Designing an antibody Fv against a bacterial anti-sigma factor antagonist

The target, an anti-sigma factor antagonist or one domain of it: MSSTVSVLQPSGILDSTKVESFRQQVEEALAAGADIVLVDLQDISFIDSSGLGALVVVLKKVRAVDRRMYICSVNDQVRMLFELTSMDQVFSVLADRAEFEAKVLNAAE

The starting antibody Fv: VH: QVQLQESGPGLVKPSQTLSLTCSFSGFSGTPRSLEFGWIRQPSGKGLEWLAHIYGPEQTYYNPSLKSRLTISKDTSKNQVSLKITSVTAADTAVYFCARLRFFEESFDSWGQGTLVTVSS VL: DIQMTQSTSSLSASVGDRVTITCRASQSISNDVNWYQQKPGKAVKLLIYWRDFLSSGVPSRFSGSGSGTDYTLTISSLQQEDFATYFCQQSSNSVYTFGQGTKLEIK

Computed backbone of the complex, before any changes:
Amino acid sequence: MSSTVSVLQPSGILDSTKVESFRQQVEEALAAGADIVLVDLQDISFIDSSGLGALVVVLKKVRAVDRRMYICSVNDQVRMLFELTSMDQVFSVLADRAEFEAKVLNAAE
Amino acid sequence: QVQLQESGPGLVKPSQTLSLTCSFSGFSGTPRSLEFGWIRQPSGKGLEWLAHIYGPEQTYYNPSLKSRLTISKDTSKNQVSLKITSVTAADTAVYFCARLRFFEESFDSWGQGTLVTVSS
Amino acid sequence: DIQMTQSTSSLSASVGDRVTITCRASQSISNDVNWYQQKPGKAVKLLIYWRDFLSSGVPSRFSGSGSGTDYTLTISSLQQEDFATYFCQQSSNSVYTFGQGTKLEIK
């Protein structure tokens, strides 16, 4: 069985100026048939409360159609934000794309 | 851990206003960021959500009771309050306050409840 | 508003049994279901949020599942301390509703 993966790699600060474009990109990926959405945060320096809200909204949208979402490459600020809000219990966070490939794509058994 | 304690009158006569207070403690961060709801349970029956409050003034009410309910939060006293006007015997219940999680919209910490009896 | 129906008001079971409690929404709620445990003399406890996320400190024998209008709480191997009343609650909008409750009793 193969899974269709869509990778989204926002950059800079995920804040109120970027949340609509980010949500729209996730919705487009799902409409195009992605089975898995990977949000790669390696180019993100900071996420504020609006950005966190957008991540929660897209997670709920992905789950509503029984698809999977992963986040990778979180920095210390983002990790602390997830922990303070308990979203570390909700998001599937991987270290980087290499871990995503090893644990999600190549874990046939 | 947020801790919650309800306080109420115990006995109220019909047509009066029921006033409830919930004191909260054991939180991290600012009291303005904490969010709360009120839930009641008549004897031997299920749970009924009454109201909740986000931030300082974003309020939501059970539509079947909305005209009779007022929820408020006093961050200087670490209290959240509920008023129910024009009570009847149907308002006899155990009243709980509970902490509401913002994203999850779940009540993850509950007080022990306070019994209010409406009787003439 | 969205009504939540727990069609079974009472279940009898033995320690070690696998128990399933069901909840039906009057319309699709996109996994916005929470589950609570109530015991006499104790504070109500959140078990499950967003259909299948375990609340902190809740044993792994509890799990949630379902989709659309039909949701379940499962206890994989019933323990003595699990005899209680269980409620579902929808959070699909800012008007919350609870199911009527299912009381789990010792057989």
């Amino acid at each position: 069985m193969s899974s269709t993966v869509s990778v989204l790699q926002p950059s800079g600060i995920l804040d109120s100026t970027k949340v609509e474009s980010f949500r729209q990109q996730v919705e487009e990926a799902l409409a195009a048939g992605a089975d898995i959405v990977l949000v790669d945060l390696q180019d993100i320096s900071f996420i504020d409360s609006s950005g966190l809200g957008a991540l929660v909204v897209v997670l709920k949208k992905v789950r509503a159609v029984d698809r999977r979402m992963y986040i990778c490459s979180v920095n210390d600020q983002v990790r602390m934000l997830f922990e303070l809000t308990s979203m570390d219990q909700v998001f599937s966070v991987l270290a980087d794309r290499a871990e995503f490939e090893a644990k999600v794509l190549n874990a046939a058994e | 851990q947020v801790q919650l304690q309800e306080s109420g009158p115990g006995l109220v006569k019909p047509s009066q206003t029921l006033s409830l207070t919930c004191s909260f403690s054991g939180f991290s961060g600012t009291p303005r960021s904490l969010e709360f709801g009120w839930i009641r349970q008549p004897s031997g029956k299920g749970l009924e959500w009454l109201a909740h409050i986000y931030g300082p003034e974003q309020t939501y009410y059970n539509p079947s009771l909305k005209s009779r309910l007022t929820i408020s939060k006093d961050t200087s006293k670490n209290q959240v309050s509920l008023k129910i006007t024009s009570v009847t015997a149907a308002d006899t219940a155990v009243y709980f306050c509970a902490r509401l999680r913002f994203f999850e919209e779940s009540f993850d910490s509950w007080g022990q409840g306070t019994l209010v009896t409406v009787s003439s | 508003d969205i009504q939540m129906t727990q069609s079974t008001s009472s279940l009898s079971a033995s320690v070690g049994d696998r128990v399933t409690i069901t909840c039906r929404a009057s319309q699709s709620i996109s996994n916005d279901v929470n589950w609570y445990q109530q015991k006499p003399g104790k504070a109500v406890k959140l078990l499950i949020y967003w259909r299948d996320f375990l609340s902190s400190g809740v044993p792994s024998r509890f799990s949630g599942s379902g989709s659309g209008t039909d949701y379940t709480l499962t206890i994989s191997s019933l323990q003595q301390e699990d005899f209680a009343t269980y409620f579902c609650q929808q959070s699909s909008n800012s008007v919350y509703t609870f199911g009527q409750g299912t009381k789990l009793e010792i057989k």

The site is a mostly helical surface where hydrophobic target residues, including L52, V56, M87 and V90, lie near the charged K60, R63 and D66. Antibody residues are always marked heavy-chain or light-chain, and numbering runs sequentially along each chain, with no antibody scheme applied. All structures here are predicted, and every outcome is computed from them rather than measured. Each design is made from the current lead and compared with it, beginning with the starting Fv.

Q: How does a design with heavy-chain R101H in CDR-H3 and light-chain F53Q in CDR-L2 fare?

A: It scores far below the current lead. In the lead, heavy-chain R101 hydrogen-bonds to the backbone of target T85, while light-chain F53 rests against target R63 and V90. The mutant cannot be placed reliably on the target, so its contacts are unknown. Shortening the arginine or trading the ring for a polar amide could each do harm, and this pair does not separate them.

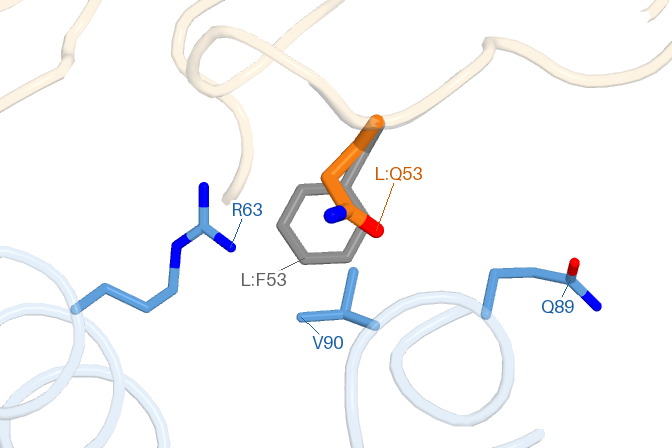
Light-chain F53Q is overlaid on the earlier pose near target R63, Q89 and V90, with the old side chain gray, the new one orange and target residues blue. The close-ups each come from a single predicted structure, whose polar contacts are dashed; the text goes by what most predictions agree on, which may be fewer bonds.

Q: What does heavy-chain E104D, in CDR-H3, do?

A: It is computed to be highly unfavorable. The glutamate only grazes target T85 and M87, yet with aspartate no dependable complex emerges. The charge is unchanged and the side chain is just one methylene shorter. Such light contacts do not explain so large a loss.

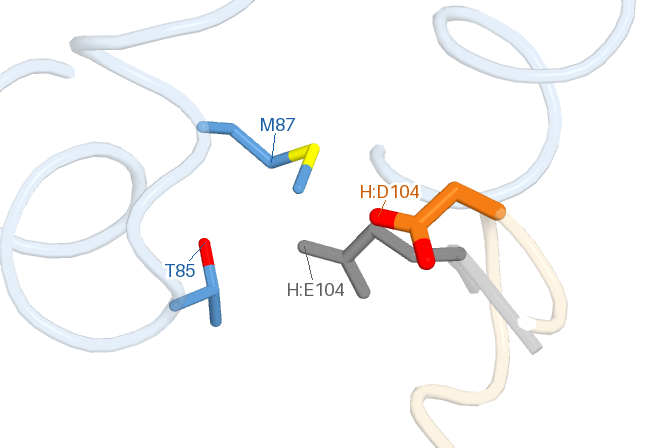
Heavy-chain E104D is shown beside target T85 and M87.

Q: How does light-chain D52S, in CDR-L2, compare with the current lead?

A: It is a much poorer predicted binder. The aspartate forms a salt bridge with target R63, and the serine design has no trustworthy binding position. Serine can hydrogen-bond but has no charge to offer an arginine, which suggests that the ion pair helps anchor this loop.

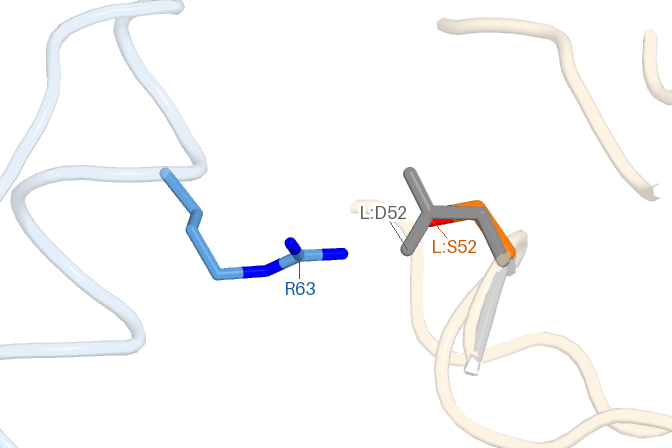
Light-chain D52S is overlaid on the earlier pose next to target R63.

Q: What follows from exchanging aromatic side chains with light-chain W50Y, in CDR-L2?

A: The design underperforms badly in silico. The tryptophan lies against target V56, K60 and V90 and makes a backbone hydrogen bond with target R63. With tyrosine, the arrangement of the complex becomes uncertain. A single ring with a polar hydroxyl probably cannot cover the two valines and the lysine's hydrocarbon stem as the broad indole does.

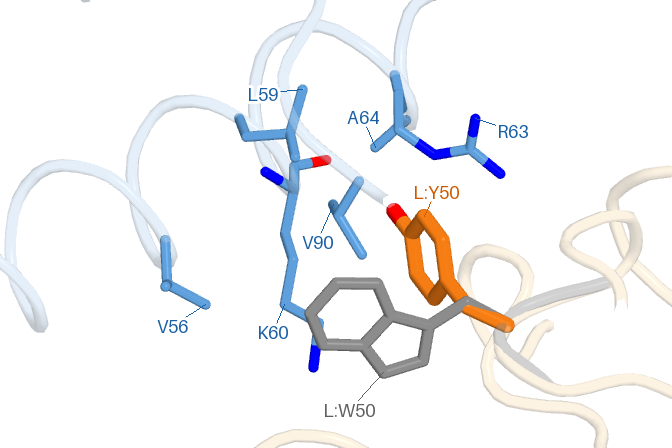
Light-chain W50Y is overlaid on the earlier pose among target V56, L59, K60, R63, A64 and V90.

Q: What is the effect of light-chain Y49H, in the framework beside CDR-L2?

A: The result is far inferior by the score. The tyrosine sits against target V90, whereas the histidine design yields no reliable contacts. Histidine is smaller and more polar, and so is likely a poor partner for valine's methyl groups.

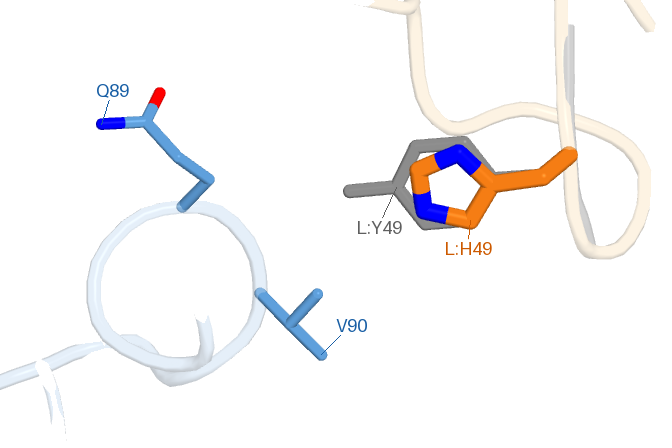
Light-chain Y49H is overlaid on the earlier pose by target Q89 and V90.

Q: How does heavy-chain R101H fare on its own?

A: It scores far below the current lead. Arginine hydrogen-bonds to the backbone of target T85, but with histidine the antibody has no clear placement. The long, flexible, charged side chain seems better suited to this spot. This mutation alone is enough for a large loss, so the first design says little about light-chain F53Q.

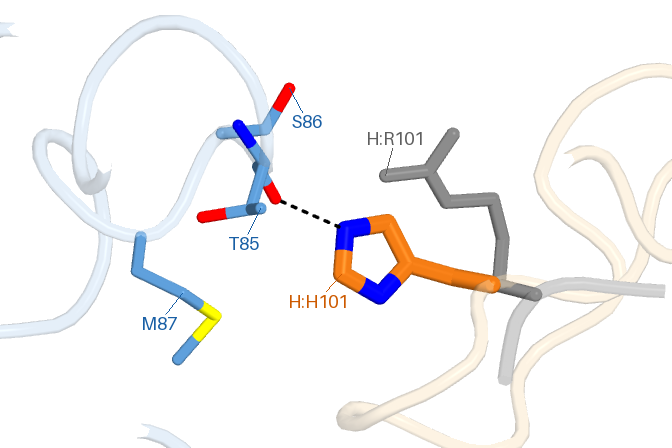
Heavy-chain R101H is shown with target T85, S86 and M87.

Q: What happens when heavy-chain F102K in CDR-H3 is paired with light-chain F53L in CDR-L2?

A: The design scores about level with the current lead, and neither mutation is kept. Heavy-chain position 102 makes no consistent target contact as either phenylalanine or lysine. Light-chain L53 still leans on target R63 but lacks the ring's packing against target V90. At least in this pairing, a nonpolar side chain appears to suffice there without being aromatic.

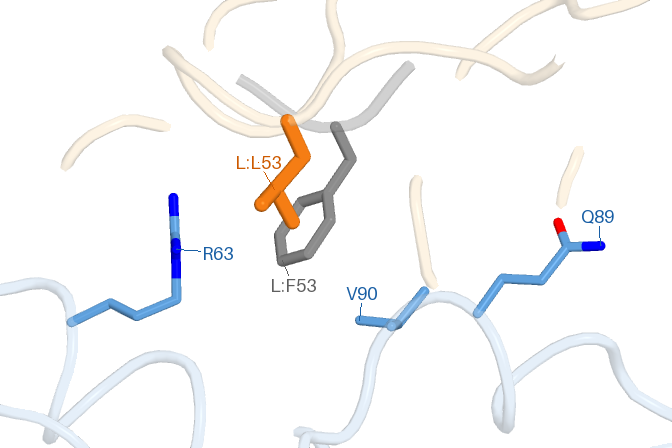
Light-chain F53L is shown near target R63, Q89 and V90.

Q: How does the framework mutation light-chain Y49M perform?

A: It is computed to be unfavorable, though less so than histidine at this position. Tyrosine's contact with target V90 gives way to a complex too uncertain to interpret. Methionine is hydrophobic but flexible, so the two replacements together suggest that both nonpolar surface and the tyrosine ring's shape matter.

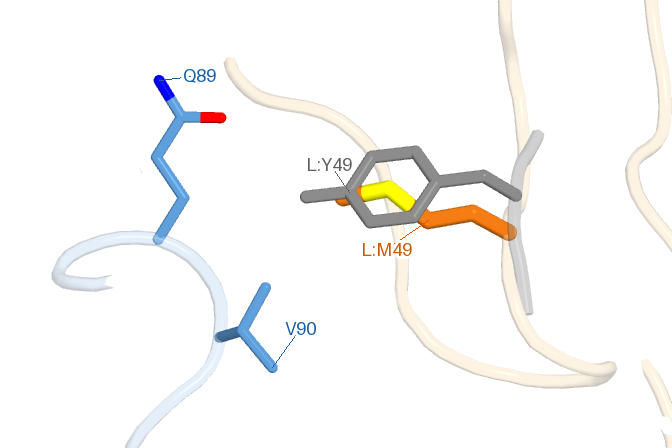
Light-chain Y49M is shown with target Q89 and V90.

Q: What comes of combining heavy-chain F103V in CDR-H3 with light-chain F53Y in CDR-L2?

A: This is a far poorer predicted binder. Heavy-chain F103 nestles against target L52, G53, V56 and M87, and light-chain F53 against target R63 and V90. Neither replacement can be located with confidence. Valine is plausibly too short to fill the hydrophobic patch, where glycine leaves room for a ring, but the added tyrosine hydroxyl cannot be excluded as a cause.

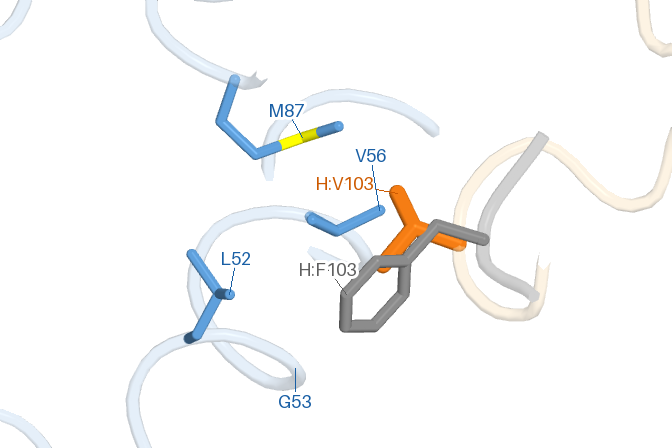
Heavy-chain F103V is shown among target L52, G53, V56 and M87.

Q: Where does light-chain R51N, in CDR-L2, stand against the current lead?

A: It underperforms in silico. The arginine has mixed surroundings, forming a salt bridge with target D66 while lying close to the positive target R63. Neutral asparagine would remove both attraction and repulsion, and its design settles into no dependable position. The salt bridge seems to be worth more than the nearby like charge costs.

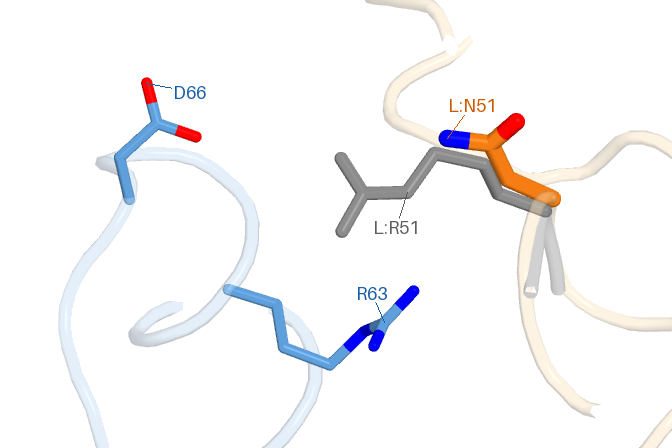
Light-chain R51N is shown beside target R63 and D66.

Q: What does light-chain D32E, in CDR-L1, do?

A: It scores below the current lead. Aspartate forms a salt bridge with target K60, but glutamate merely brushes that lysine, which now pairs with heavy-chain E105. The extra methylene probably puts the carboxylate out of position, and the substitute bridge evidently does not make up the difference.

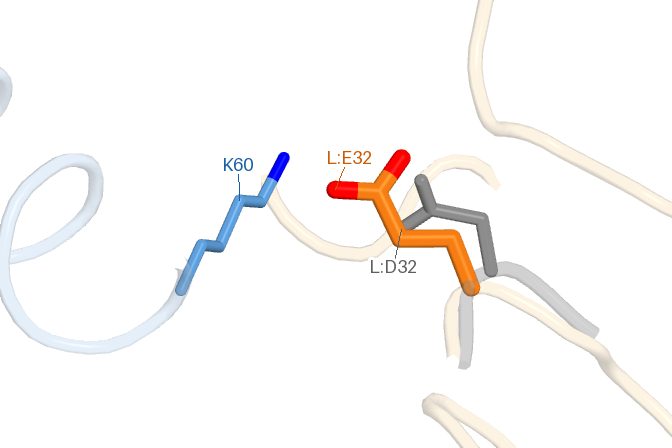
Light-chain D32E is shown next to target K60.

Q: How does light-chain N31I, also in CDR-L1, fare?

A: It outperforms the current lead in silico by a wide margin and takes its place. Asparagine only skims target R63 and A64, whereas isoleucine packs against target K60 and A64. A branched nonpolar side chain likely suits the alanine methyl and the lysine's carbon stem, showing how a charged residue can offer hydrophobic surface.

Other contacts shift too. Heavy-chain R101 moves its hydrogen bond from the backbone of target T85 to that of S86. Light-chain W50 loses its backbone hydrogen bond with target R63, while light-chain R51 gains one to that residue's backbone and no longer crowds its charge. Light-chain D52 comes near the like-charged target D66. Some of the gain may come from this resettling. Light-chain N31I is carried forward.

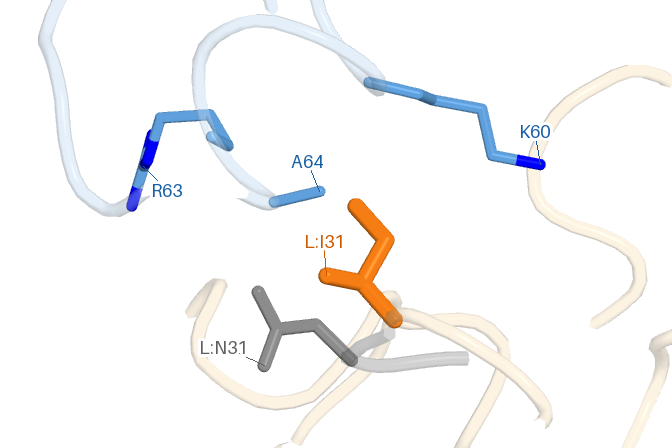
Light-chain N31I is shown with target K60, R63 and A64.

Q: What is the effect of light-chain S30R together with light-chain D32P, both in CDR-L1?

A: The pair is computed to be strongly unfavorable. In the lead, light-chain S30 makes only glancing contact with target A64, and light-chain D32 pairs with target K60. The mutant gives no credible complex. Proline removes the acid and constrains the backbone, while arginine adds bulk and positive charge near a basic surface. Either or both could be responsible.

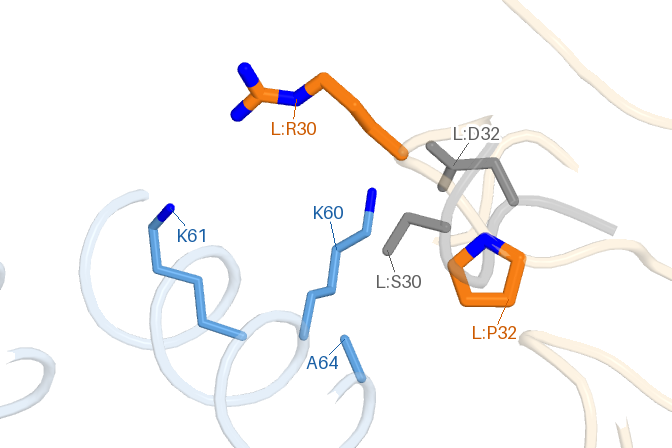
Light-chain S30R and D32P are overlaid on the earlier pose near target K60, K61 and A64.

Q: How does heavy-chain R101H perform now that the current lead carries light-chain I31?

A: It is inferior by the score, though the drop is smaller than before. Histidine keeps the hydrogen bond that arginine makes to the backbone of target S86, so that contact does not explain the loss. Arginine's length or charge may contribute something more, and the added light-chain packing may help hold the complex in place.

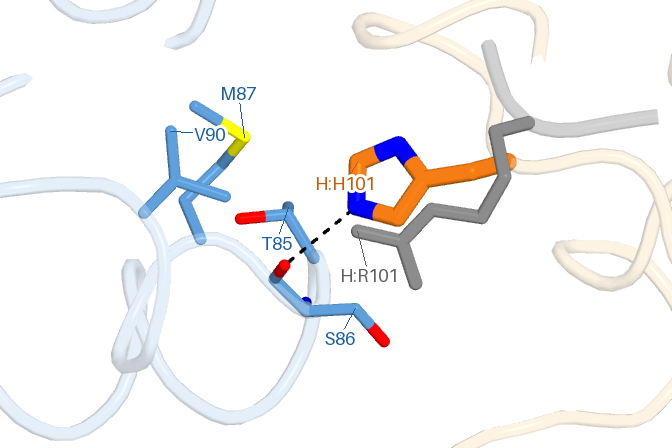
Heavy-chain R101H is shown near target T85, S86, M87 and V90.

Q: What happens with light-chain Y49N in the framework plus light-chain R51D in CDR-L2?

A: The design scores far below the current lead. The tyrosine covers target V90, and the arginine bonds to both target D66 and the backbone of target R63. No reliable placement is found for the mutant. Asparagine removes the ring, and aspartate would face another acid. Both fit the earlier losses at these positions, but their shares are unknown.

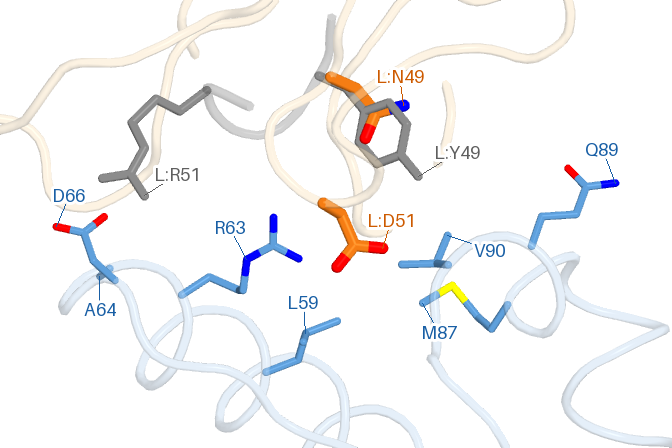
Light-chain R51D and Y49N are overlaid on the earlier pose with target residues including R63, D66, Q89 and V90.

Q: What comes of heavy-chain P31E in CDR-H1 together with heavy-chain Q58E in CDR-H2?

A: This is a better predicted binder, and it becomes the current lead with both mutations. Neither original residue contacts the target consistently. Heavy-chain E31 now lightly touches target L84 and S86, while heavy-chain E58 still has no regular partner. These contacts hardly explain the gain. Removing proline may let CDR-H1 adjust, or added negative charge may suit the site's basic residues, but neither mutation can be credited alone.

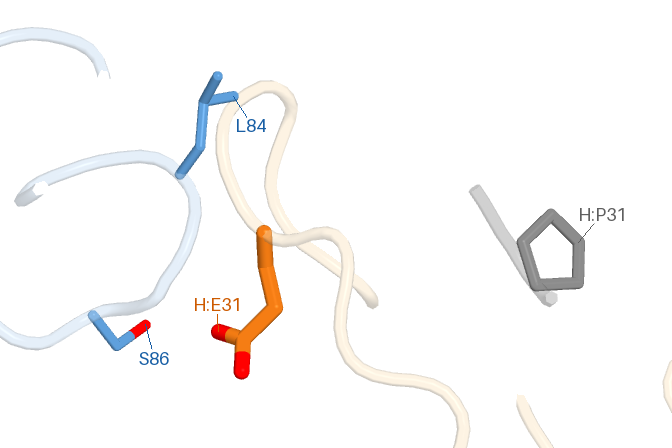
Heavy-chain P31E is shown by target L84 and S86, with the old antibody overlaid on the new pose.

The best design overall carries light-chain N31I with heavy-chain P31E and Q58E. It scores far above the starting Fv, and its interface is predicted with confidence.

Its sequence: VH: QVQLQESGPGLVKPSQTLSLTCSFSGFSGTERSLEFGWIRQPSGKGLEWLAHIYGPEETYYNPSLKSRLTISKDTSKNQVSLKITSVTAADTAVYFCARLRFFEESFDSWGQGTLVTVSS VL: DIQMTQSTSSLSASVGDRVTITCRASQSISIDVNWYQQKPGKAVKLLIYWRDFLSSGVPSRFSGSGSGTDYTLTISSLQQEDFATYFCQQSSNSVYTFGQGTKLEIK

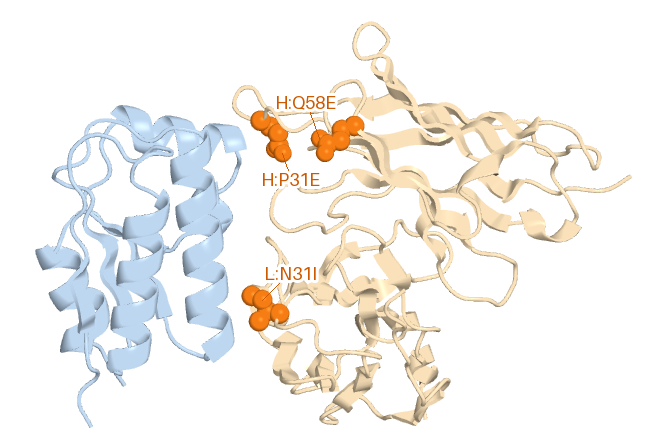
The whole final complex is shown with the target pale blue, the antibody pale orange and the side chains that differ from the start as orange spheres.

For this target, the predictions favor broad nonpolar contact. In the final model, heavy-chain F103 covers target L52, V56 and M87, light-chain W50 spans target V56, K60 and V90, and light-chain Y49 meets target V90. Alongside these large aromatics, a branched hydrophobic residue at light-chain 31, against target K60 and A64, brings the clearest computed gain. Light-chain F53 lies on target L59 and R63, though leucine appears tolerable in the earlier pairing.

Around that packing, the predictions favor matched charges: light-chain D32 for target K60, light-chain D52 for target R63, and light-chain R51 for target D66. They prefer arginine to histidine at heavy-chain 101, which hydrogen-bonds to target S86. Heavy-chain R32 also packs against target L84 and shares a backbone-to-backbone hydrogen bond with it, although no mutation tests its importance.

The predictions argue against shrinking the main aromatics, neutralizing the salt bridges, or assuming that an exchange of aspartate and glutamate is harmless, since both light-chain D32E and heavy-chain E104D weaken predicted binding.